# Editing a minibinder against a hemerythrin domain protein

The starting design is a 72-residue minibinder that rests its N-terminal loop and first helix against a hemerythrin domain-containing protein from a Planctomycetaceae bacterium.

Target: MNSTQNYVLSLEQEHEQLEQEILEWRRWWNELSQLGEPHFGEMGRRLSHFRDRLSQHFQHEEFRGPLAGRNDPETAGVWREHAQLVGQLDQLVNRLHRCGPDVGCWGQARRDFEEFLDRLHLHEANEARLIDEE

Starting binder: FFLFALSRKQRIIMLKLRIERLEKIDDPEDKKWKISRFLEDANDAYEKAKKKGDKEIIKLVEELIKTAKEKM

This is the structural model for those sequences.
């Protein structure tokens, strides 16, 4: 199996894992909200894992993807978006560590994560457009 | 939810690999679902190749779609 096939398979697996983590995060959030605050720690752990996997996925794209090694301003913009998105998640995870039993803090984190997902989807579209222009 | 950061040629490799996995699915409902997902992704690749006038990729995607439908 050549390096191109390895990259394609890895990207497919990474997307599947990331999508499953999003779906599970939403499901657990709904269930845990109904069960009460003692279970919110699991939400923080899941978000931290998602951040780590997304960061690894972005690094994989940067080093091995179709835009790797390019020096044009639009590609630099995509890399900046990767850093901004990971940084946004990092701040959200850090805030969740400080929520404690504050249900309002956890509720805001849920809304902020959904806003983050909207930004992620826009970024994905921009990256895909840039790749297709080649 | 996620869009693949793949070139047109890499997308073809992905689609070929998916067809190979489809052949190994025993559960008919799971296979039907996976073929549906495959066709969505293949149609996207087809439309992008059409936009670029990439006749080689267009032919490859058409053959892959035909192959997937024959395995239904």
């Amino acid at each position: 199996m050549n390096s191109t096939q390895n990259y394609v398979l890895s990207l497919e697996q990474e997307h599947e894992q990331l999508e499953q983590e999003i779906l599970e995060w939403r499901r657990w959030w709904n269930e845990l909200s109904q069960l009460g605050e003692p279970h919110f720690g699991e939400m923080g752990r899941r978000l931290s894992h998602f951040r780590d996997r997304l960061s690894q996925h972005f690094q994989h794209e940067e080093f091995r993807g179709p835009l790797a090694g390019r020096n044009d301003p639009e590609t630099a913009g995509v890399w900046r978006e990767h850093a901004q998105l990971v940084g946004q998640l990092d701040q959200l995870v850090n805030r969740l560590h400080r929520c404690g039993p504050d249900v309002g803090c956890w509720g805001q984190a849920r809304r902020d994560f959904e806003e983050f997902l909207d930004r992620l989807h826009l970024h994905e579209a921009n990256e895909a457009r840039l790749i297709d222009e080649e | 939810f996620f869009l693949f950061a793949l070139s047109r040629k890499q997308r073809i490799i992905m689609l070929k690999l998916r067809i190979e996995r489809l052949e190994k699915i025993d559960d008919p409902e799971d296979k039907k679902w996976k073929i549906s997902r495959f066709l969505e992704d293949a149609n996207d690749a087809y439309e992008k190749a059409k936009k670029k006038g990439d006749k080689e990729i267009i032919k490859l995607v058409e053959e892959l779609i035909k192959t997937a439908k024959e395995k239904m």

The binder's loop, F1 through S7, stretches across the target's helices, from E19 and H121 past L11 to P66. Its first helix lies along target V8 and L9 and sends R18 and R21 into salt bridges with target E12. From its second helix, K48 and K52 reach target D132.

All structures and binding changes here are computed predictions, not laboratory observations. Each step makes one or more substitutions in the current lead, the best binder so far, and is compared with it.

## Step 1: D26→K

Binder D26 sits in a loop, without lasting target contact. Reversing its charge leaves predicted binding about level. Lysine finds no partner either, and the starting design stays.

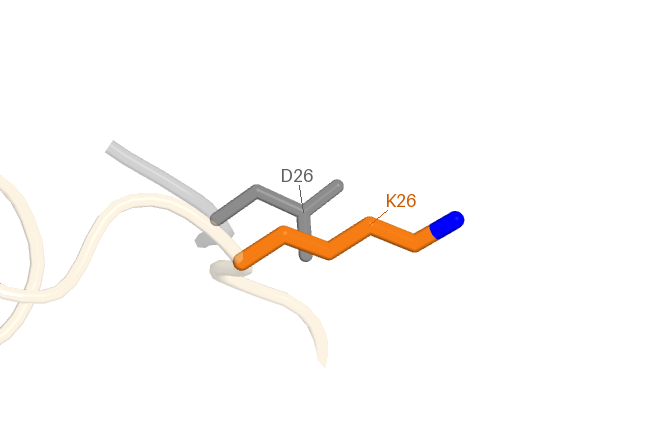
D26→K, with the old side chain gray and the new one orange; target residues, blue in close-ups, are too distant to appear. Here and below, any dashes link polar atoms that lie close in one sampled model; a bond that most other predictions lack is treated as absent in the text.

## Step 2: F2→M/I12→V

Loop residue F2 touches target H15, L18, E19, I22, L120 and E124, while I12 in the first helix has no steady partner. The pair brings a predicted gain and becomes the current lead.

M2 gives up target I22 and L120 but keeps the rest, including a backbone hydrogen bond to E19. Binder R8 replaces K48 in the salt bridge to target D132. Flexible methionine may let the loop settle differently, though neither substitution can be credited alone.

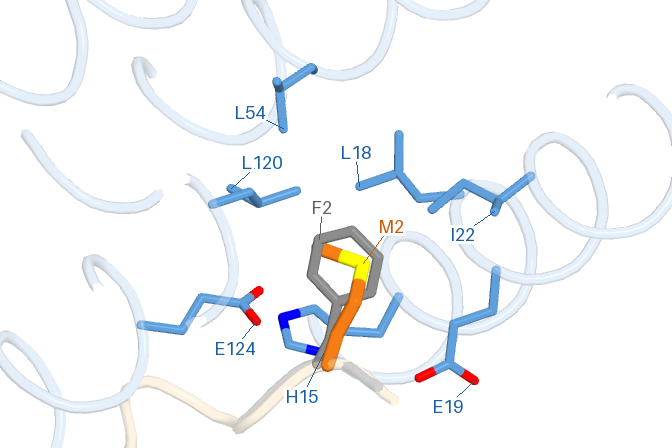
F2→M among target H15, L18, E19, I22, L120 and E124.

## Step 3: S7→F

At the loop's end, S7 only grazes target P66 and I131. Phenylalanine causes a large predicted loss. The binder has no reliable placement, perhaps because the ring is too bulky for this spot.

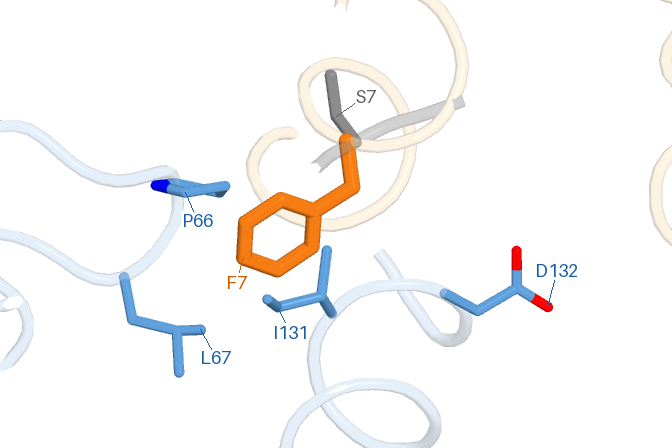
S7→F overlaid on the earlier pose, near target P66 and I131.

## Step 4: S7→T

The same serine, brushing target P66 and I131, now becomes threonine. The predicted effect is positive, and T7 is carried forward. It sits firmly against both residues, probably because its extra methyl group fills a small nonpolar gap.

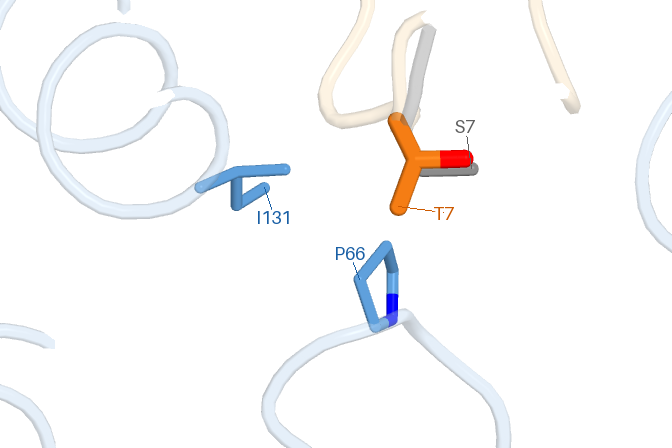
S7→T beside target P66 and I131.

## Step 5: L3→S/T7→V

In the loop, L3 rests on target E124 and A125, and T7 on target P66 and I131. A large predicted loss follows, with no dependable pose. Serine removes nonpolar surface and valine removes a hydroxyl, and either could be responsible.

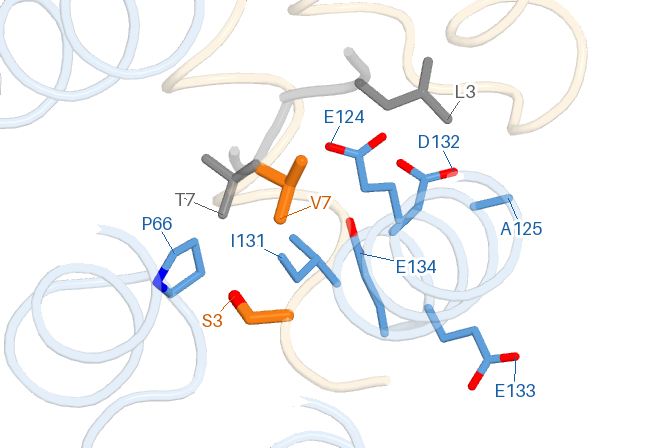
L3→S/T7→V on the earlier pose, with target P66, E124, A125 and I131.

## Step 6: A5→L/Q10→V

Loop residue A5 touches target E127, and Q10 in the first helix touches target V8. The predicted effect is strongly negative, leaving the binder's placement uncertain. Leucine may crowd the loop, or branched valine may suit the helix poorly.

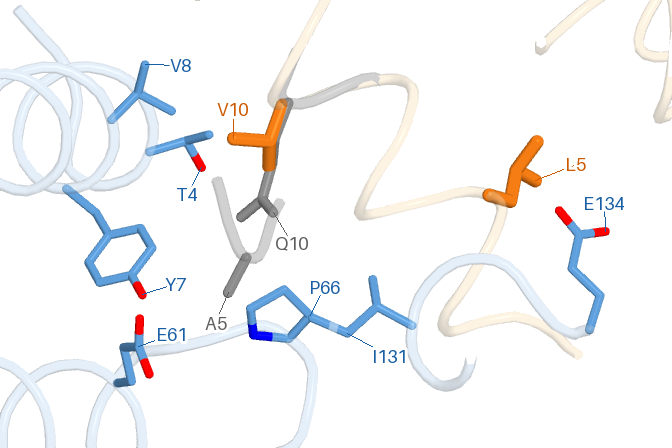
A5→L/Q10→V on the earlier pose, near target V8, E61 and P66.

## Step 7: F4→L

Loop residue F4 lies against target L11, E12 and H15. With leucine, predicted binding is essentially unchanged. L4 still reaches target L11 and H15, suggesting that an aromatic ring is optional here. The current lead keeps F4.

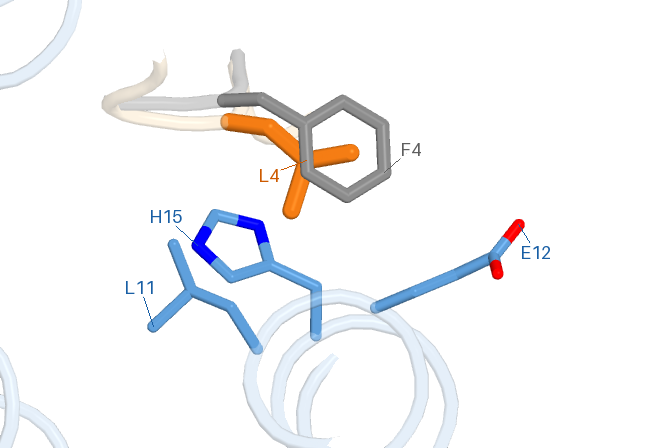
F4→L beside target L11, E12 and H15.

## Step 8: A5→E/R8→Q

A5 contacts target E127, while R8 in the first helix holds target D132 through a salt bridge and a hydrogen bond to its backbone. The predicted loss is large, and no convincing pose emerges. Placing glutamate beside an acid and removing arginine's charge could both hurt.

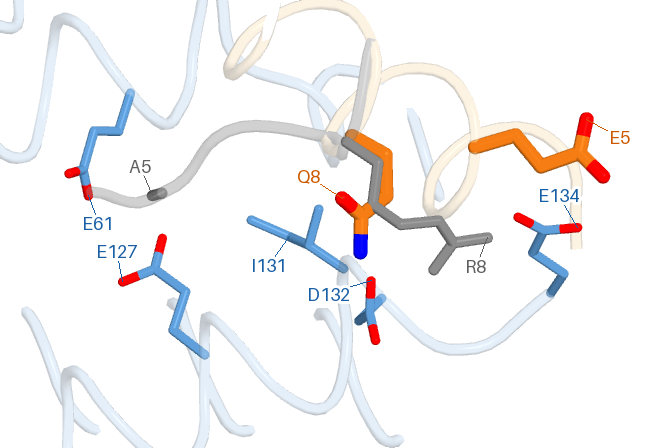
A5→E/R8→Q on the earlier pose, near target E127 and D132.

## Step 9: A5→Q/L6→Y

A5 sits against target E127, and its loop neighbor L6 against target Y7 and L11. Enlarging both has a strongly negative predicted effect. The binder cannot be placed reliably, possibly because this stretch lacks room for bigger, more polar side chains.

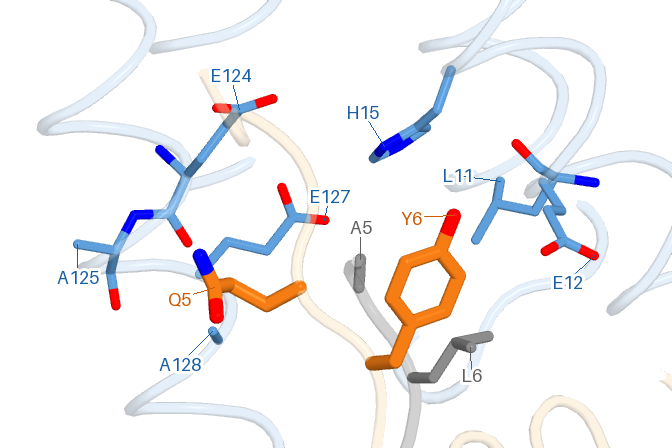
A5→Q/L6→Y on the earlier pose, with target L11, H15 and E127.

## Step 10: F4→Y/R8→E

F4 touches target L11, E12 and H15, and R8 pairs with target D132. The result is a large predicted loss without a trustworthy pose. Glutamate would plausibly repel that aspartate, although tyrosine's added hydroxyl may also contribute.

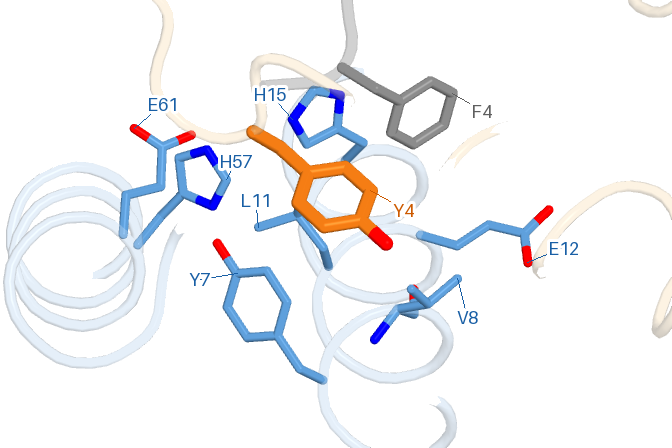
F4→Y on the earlier pose, among target L11, E12, H15 and E61.

## Step 11: L17→Q

In the first helix, L17 leans on target L9. Glutamine yields a predicted gain and joins the current lead. Q17 hydrogen-bonds to the backbone of target Q5, a directional contact that may suit this edge of the interface better than nonpolar packing. Elsewhere, binder F1 regains target E19 and binder F4 loses target L11.

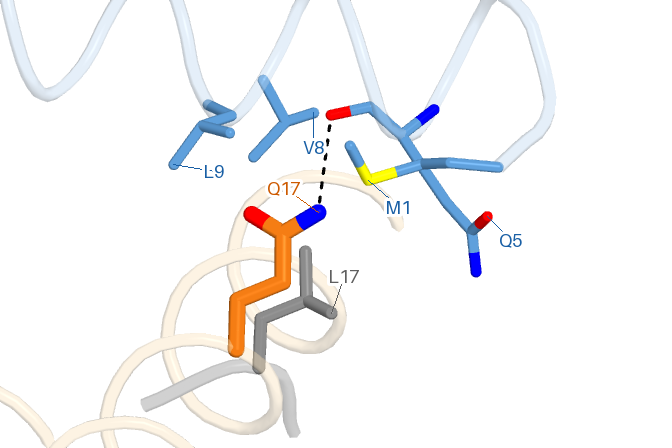
L17→Q near target Q5, V8 and L9.

## Step 12: F1→S/L3→P

F1 touches target E19 and I22. L3 touches target H121, E124 and A125, with a backbone hydrogen bond to E124. The predicted effect is positive, and both substitutions are kept.

S1 merely skims target E19, and P3 retains target E124 and A125 without the hydrogen bond. Between them, M2 trades its packing on target E19 for L120 and H121. Proline may stiffen the loop in a useful shape, but its share cannot be separated from serine's.

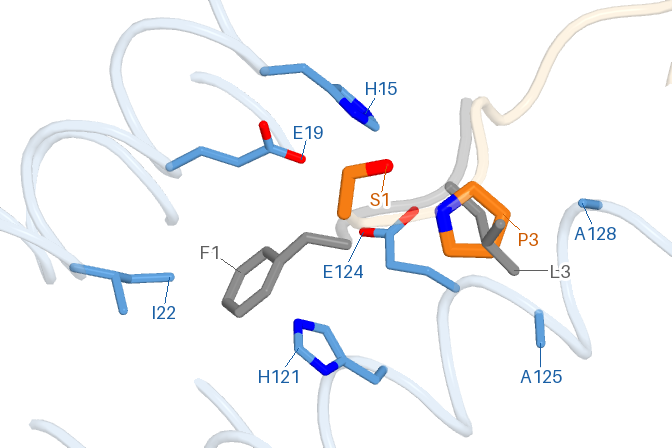
F1→S/L3→P with target E19, I22, H121, E124 and A125.

## Step 13: S1→K/L6→Y

S1 lightly contacts target E19, while L6 nestles against target Y7 and L11. This pair produces a large predicted loss and no settled pose. Tyrosine at position 6 also featured in step 9, which casts suspicion on its bulk without isolating it.

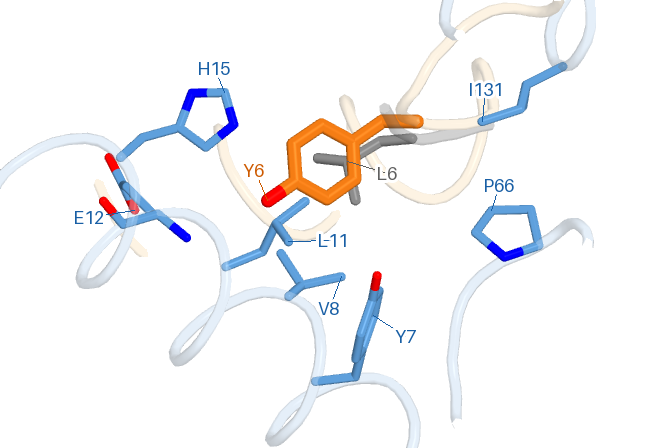
L6→Y on the earlier pose, near target Y7, V8 and L11.

## Step 14: Q10→V

Q10, which rests on target V8, now changes alone. The predicted effect is strongly negative, with no reliable placement. Valine may lack glutamine's reach or destabilize the helix, and it could by itself account for step 6.

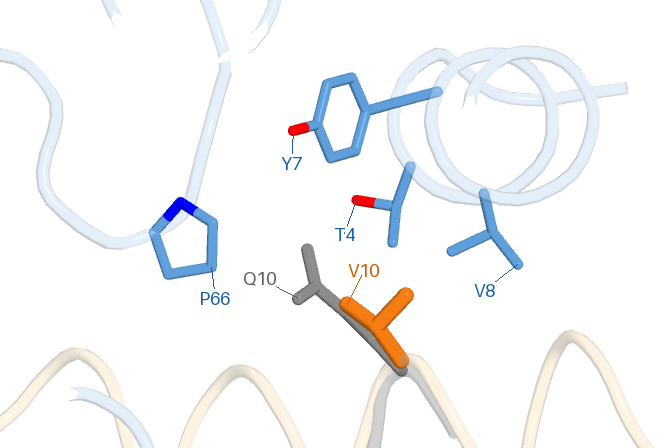
Q10→V on the earlier pose, beside target T4, Y7, V8 and P66.

## Step 15: A5→Y

Tyrosine replaces the small A5 next to target E127. A large predicted loss results, and the pose is uncertain. The space that holds a methyl group probably cannot accept a ring.

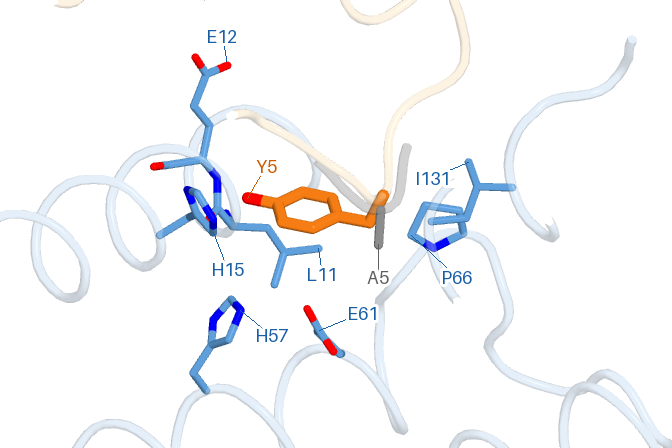
A5→Y with target L11, H15, H57, E61 and P66.

## Step 16: K52→W

In the second helix, K52 lies against target D132. Tryptophan's predicted effect is strongly negative, and no clear pose remains. A flexible, positive side chain likely suits this acidic patch better than a bulky neutral one.

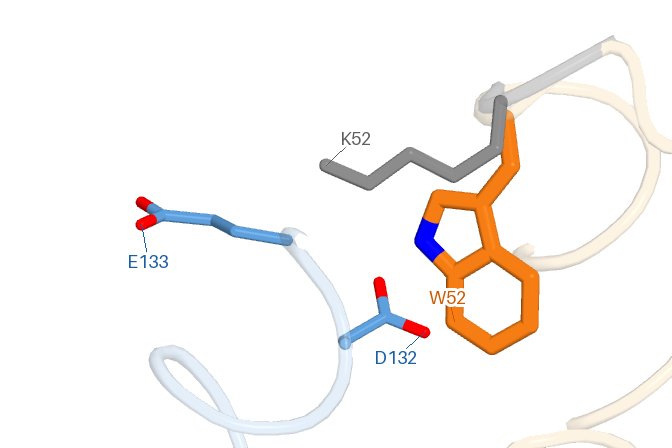
K52→W on the earlier pose, beside target D132 and E133.

## Step 17: T7→I/K52→Y

T7 contacts target P66 and I131, and K52 contacts target D132. Together the substitutions give a large predicted loss.

The binder adopts a different pose. I7 touches target L117 and makes a backbone hydrogen bond to target R26, while Y52 just reaches target L122. Extra bulk at position 7 or lost charge at 52 may disfavor the original arrangement.

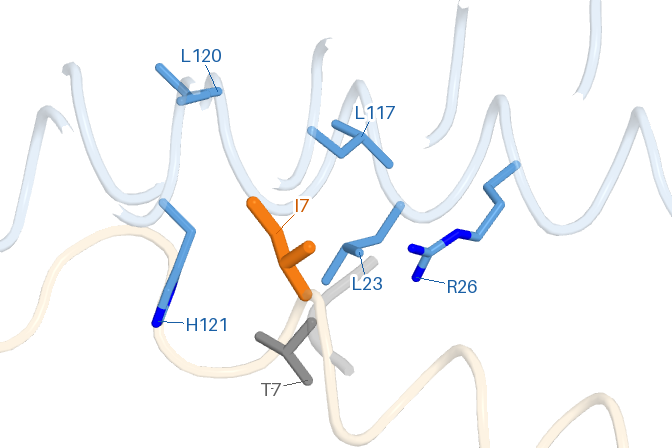
T7→I with the old binder laid onto the new pose, near target R26 and L117.

## Step 18: A5→K

A5, beside target E127, becomes lysine. Despite the complementary charge, the predicted loss is large, and the binder finds no dependable placement. Size seems to matter more than charge here, and alanine stays.

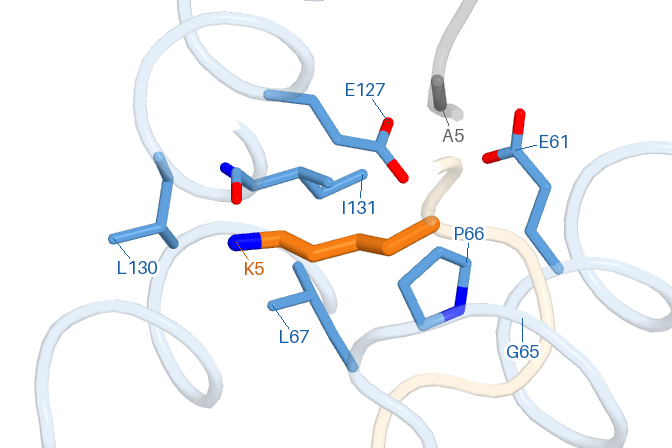
A5→K on the earlier pose, near target E61, P66, E127 and I131.

## The final design

The best design is the lead from step 12, carrying F1→S/F2→M/L3→P/S7→T/I12→V/L17→Q. It shows a large predicted gain over the start, with a confidently modelled interface.

Final binder: SMPFALTRKQRVIMLKQRIERLEKIDDPEDKKWKISRFLEDANDAYEKAKKKGDKEIIKLVEELIKTAKEKM

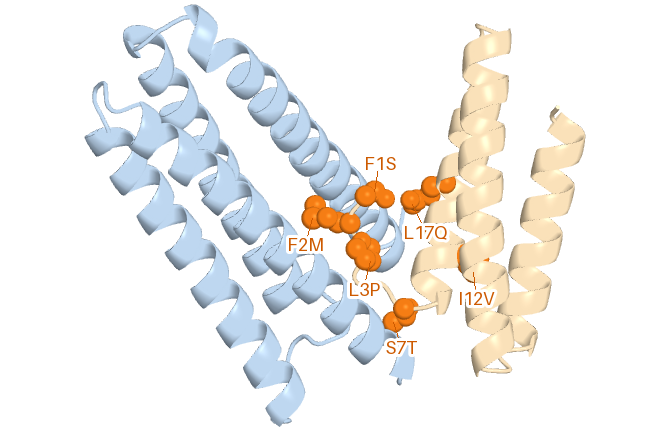
The final complex, with the target pale blue, the binder pale orange and side chains that differ from the start as orange spheres.

## What this target wants

The predictions favor a closely fitted, mostly nonpolar binder loop. M2 covers target L18, L120 and H121, P3 meets target E124 and A125, and L6 meets target Y7 and L11. Position 4 accepts phenylalanine or leucine. Small side chains do best at two sites: alanine at 5, and threonine at 7 against target P66 and I131.

Along the binder's first helix, they favor glutamine at 10 and 17, with I13 and M14 resting on target V8. Positive side chains face the acids: binder R18 and R21 at target E12, and binder R8 and K52 at target D132. Positions 13, 14, 18 and 21 are never varied, so their roles rest on modelled contacts alone.

The predictions argue against enlarging A5, placing phenylalanine at 7 or tryptophan at 52, and putting valine at 10. Tyrosine at 6 and loss of R8's positive charge also look unfavorable, though that evidence comes only from paired substitutions.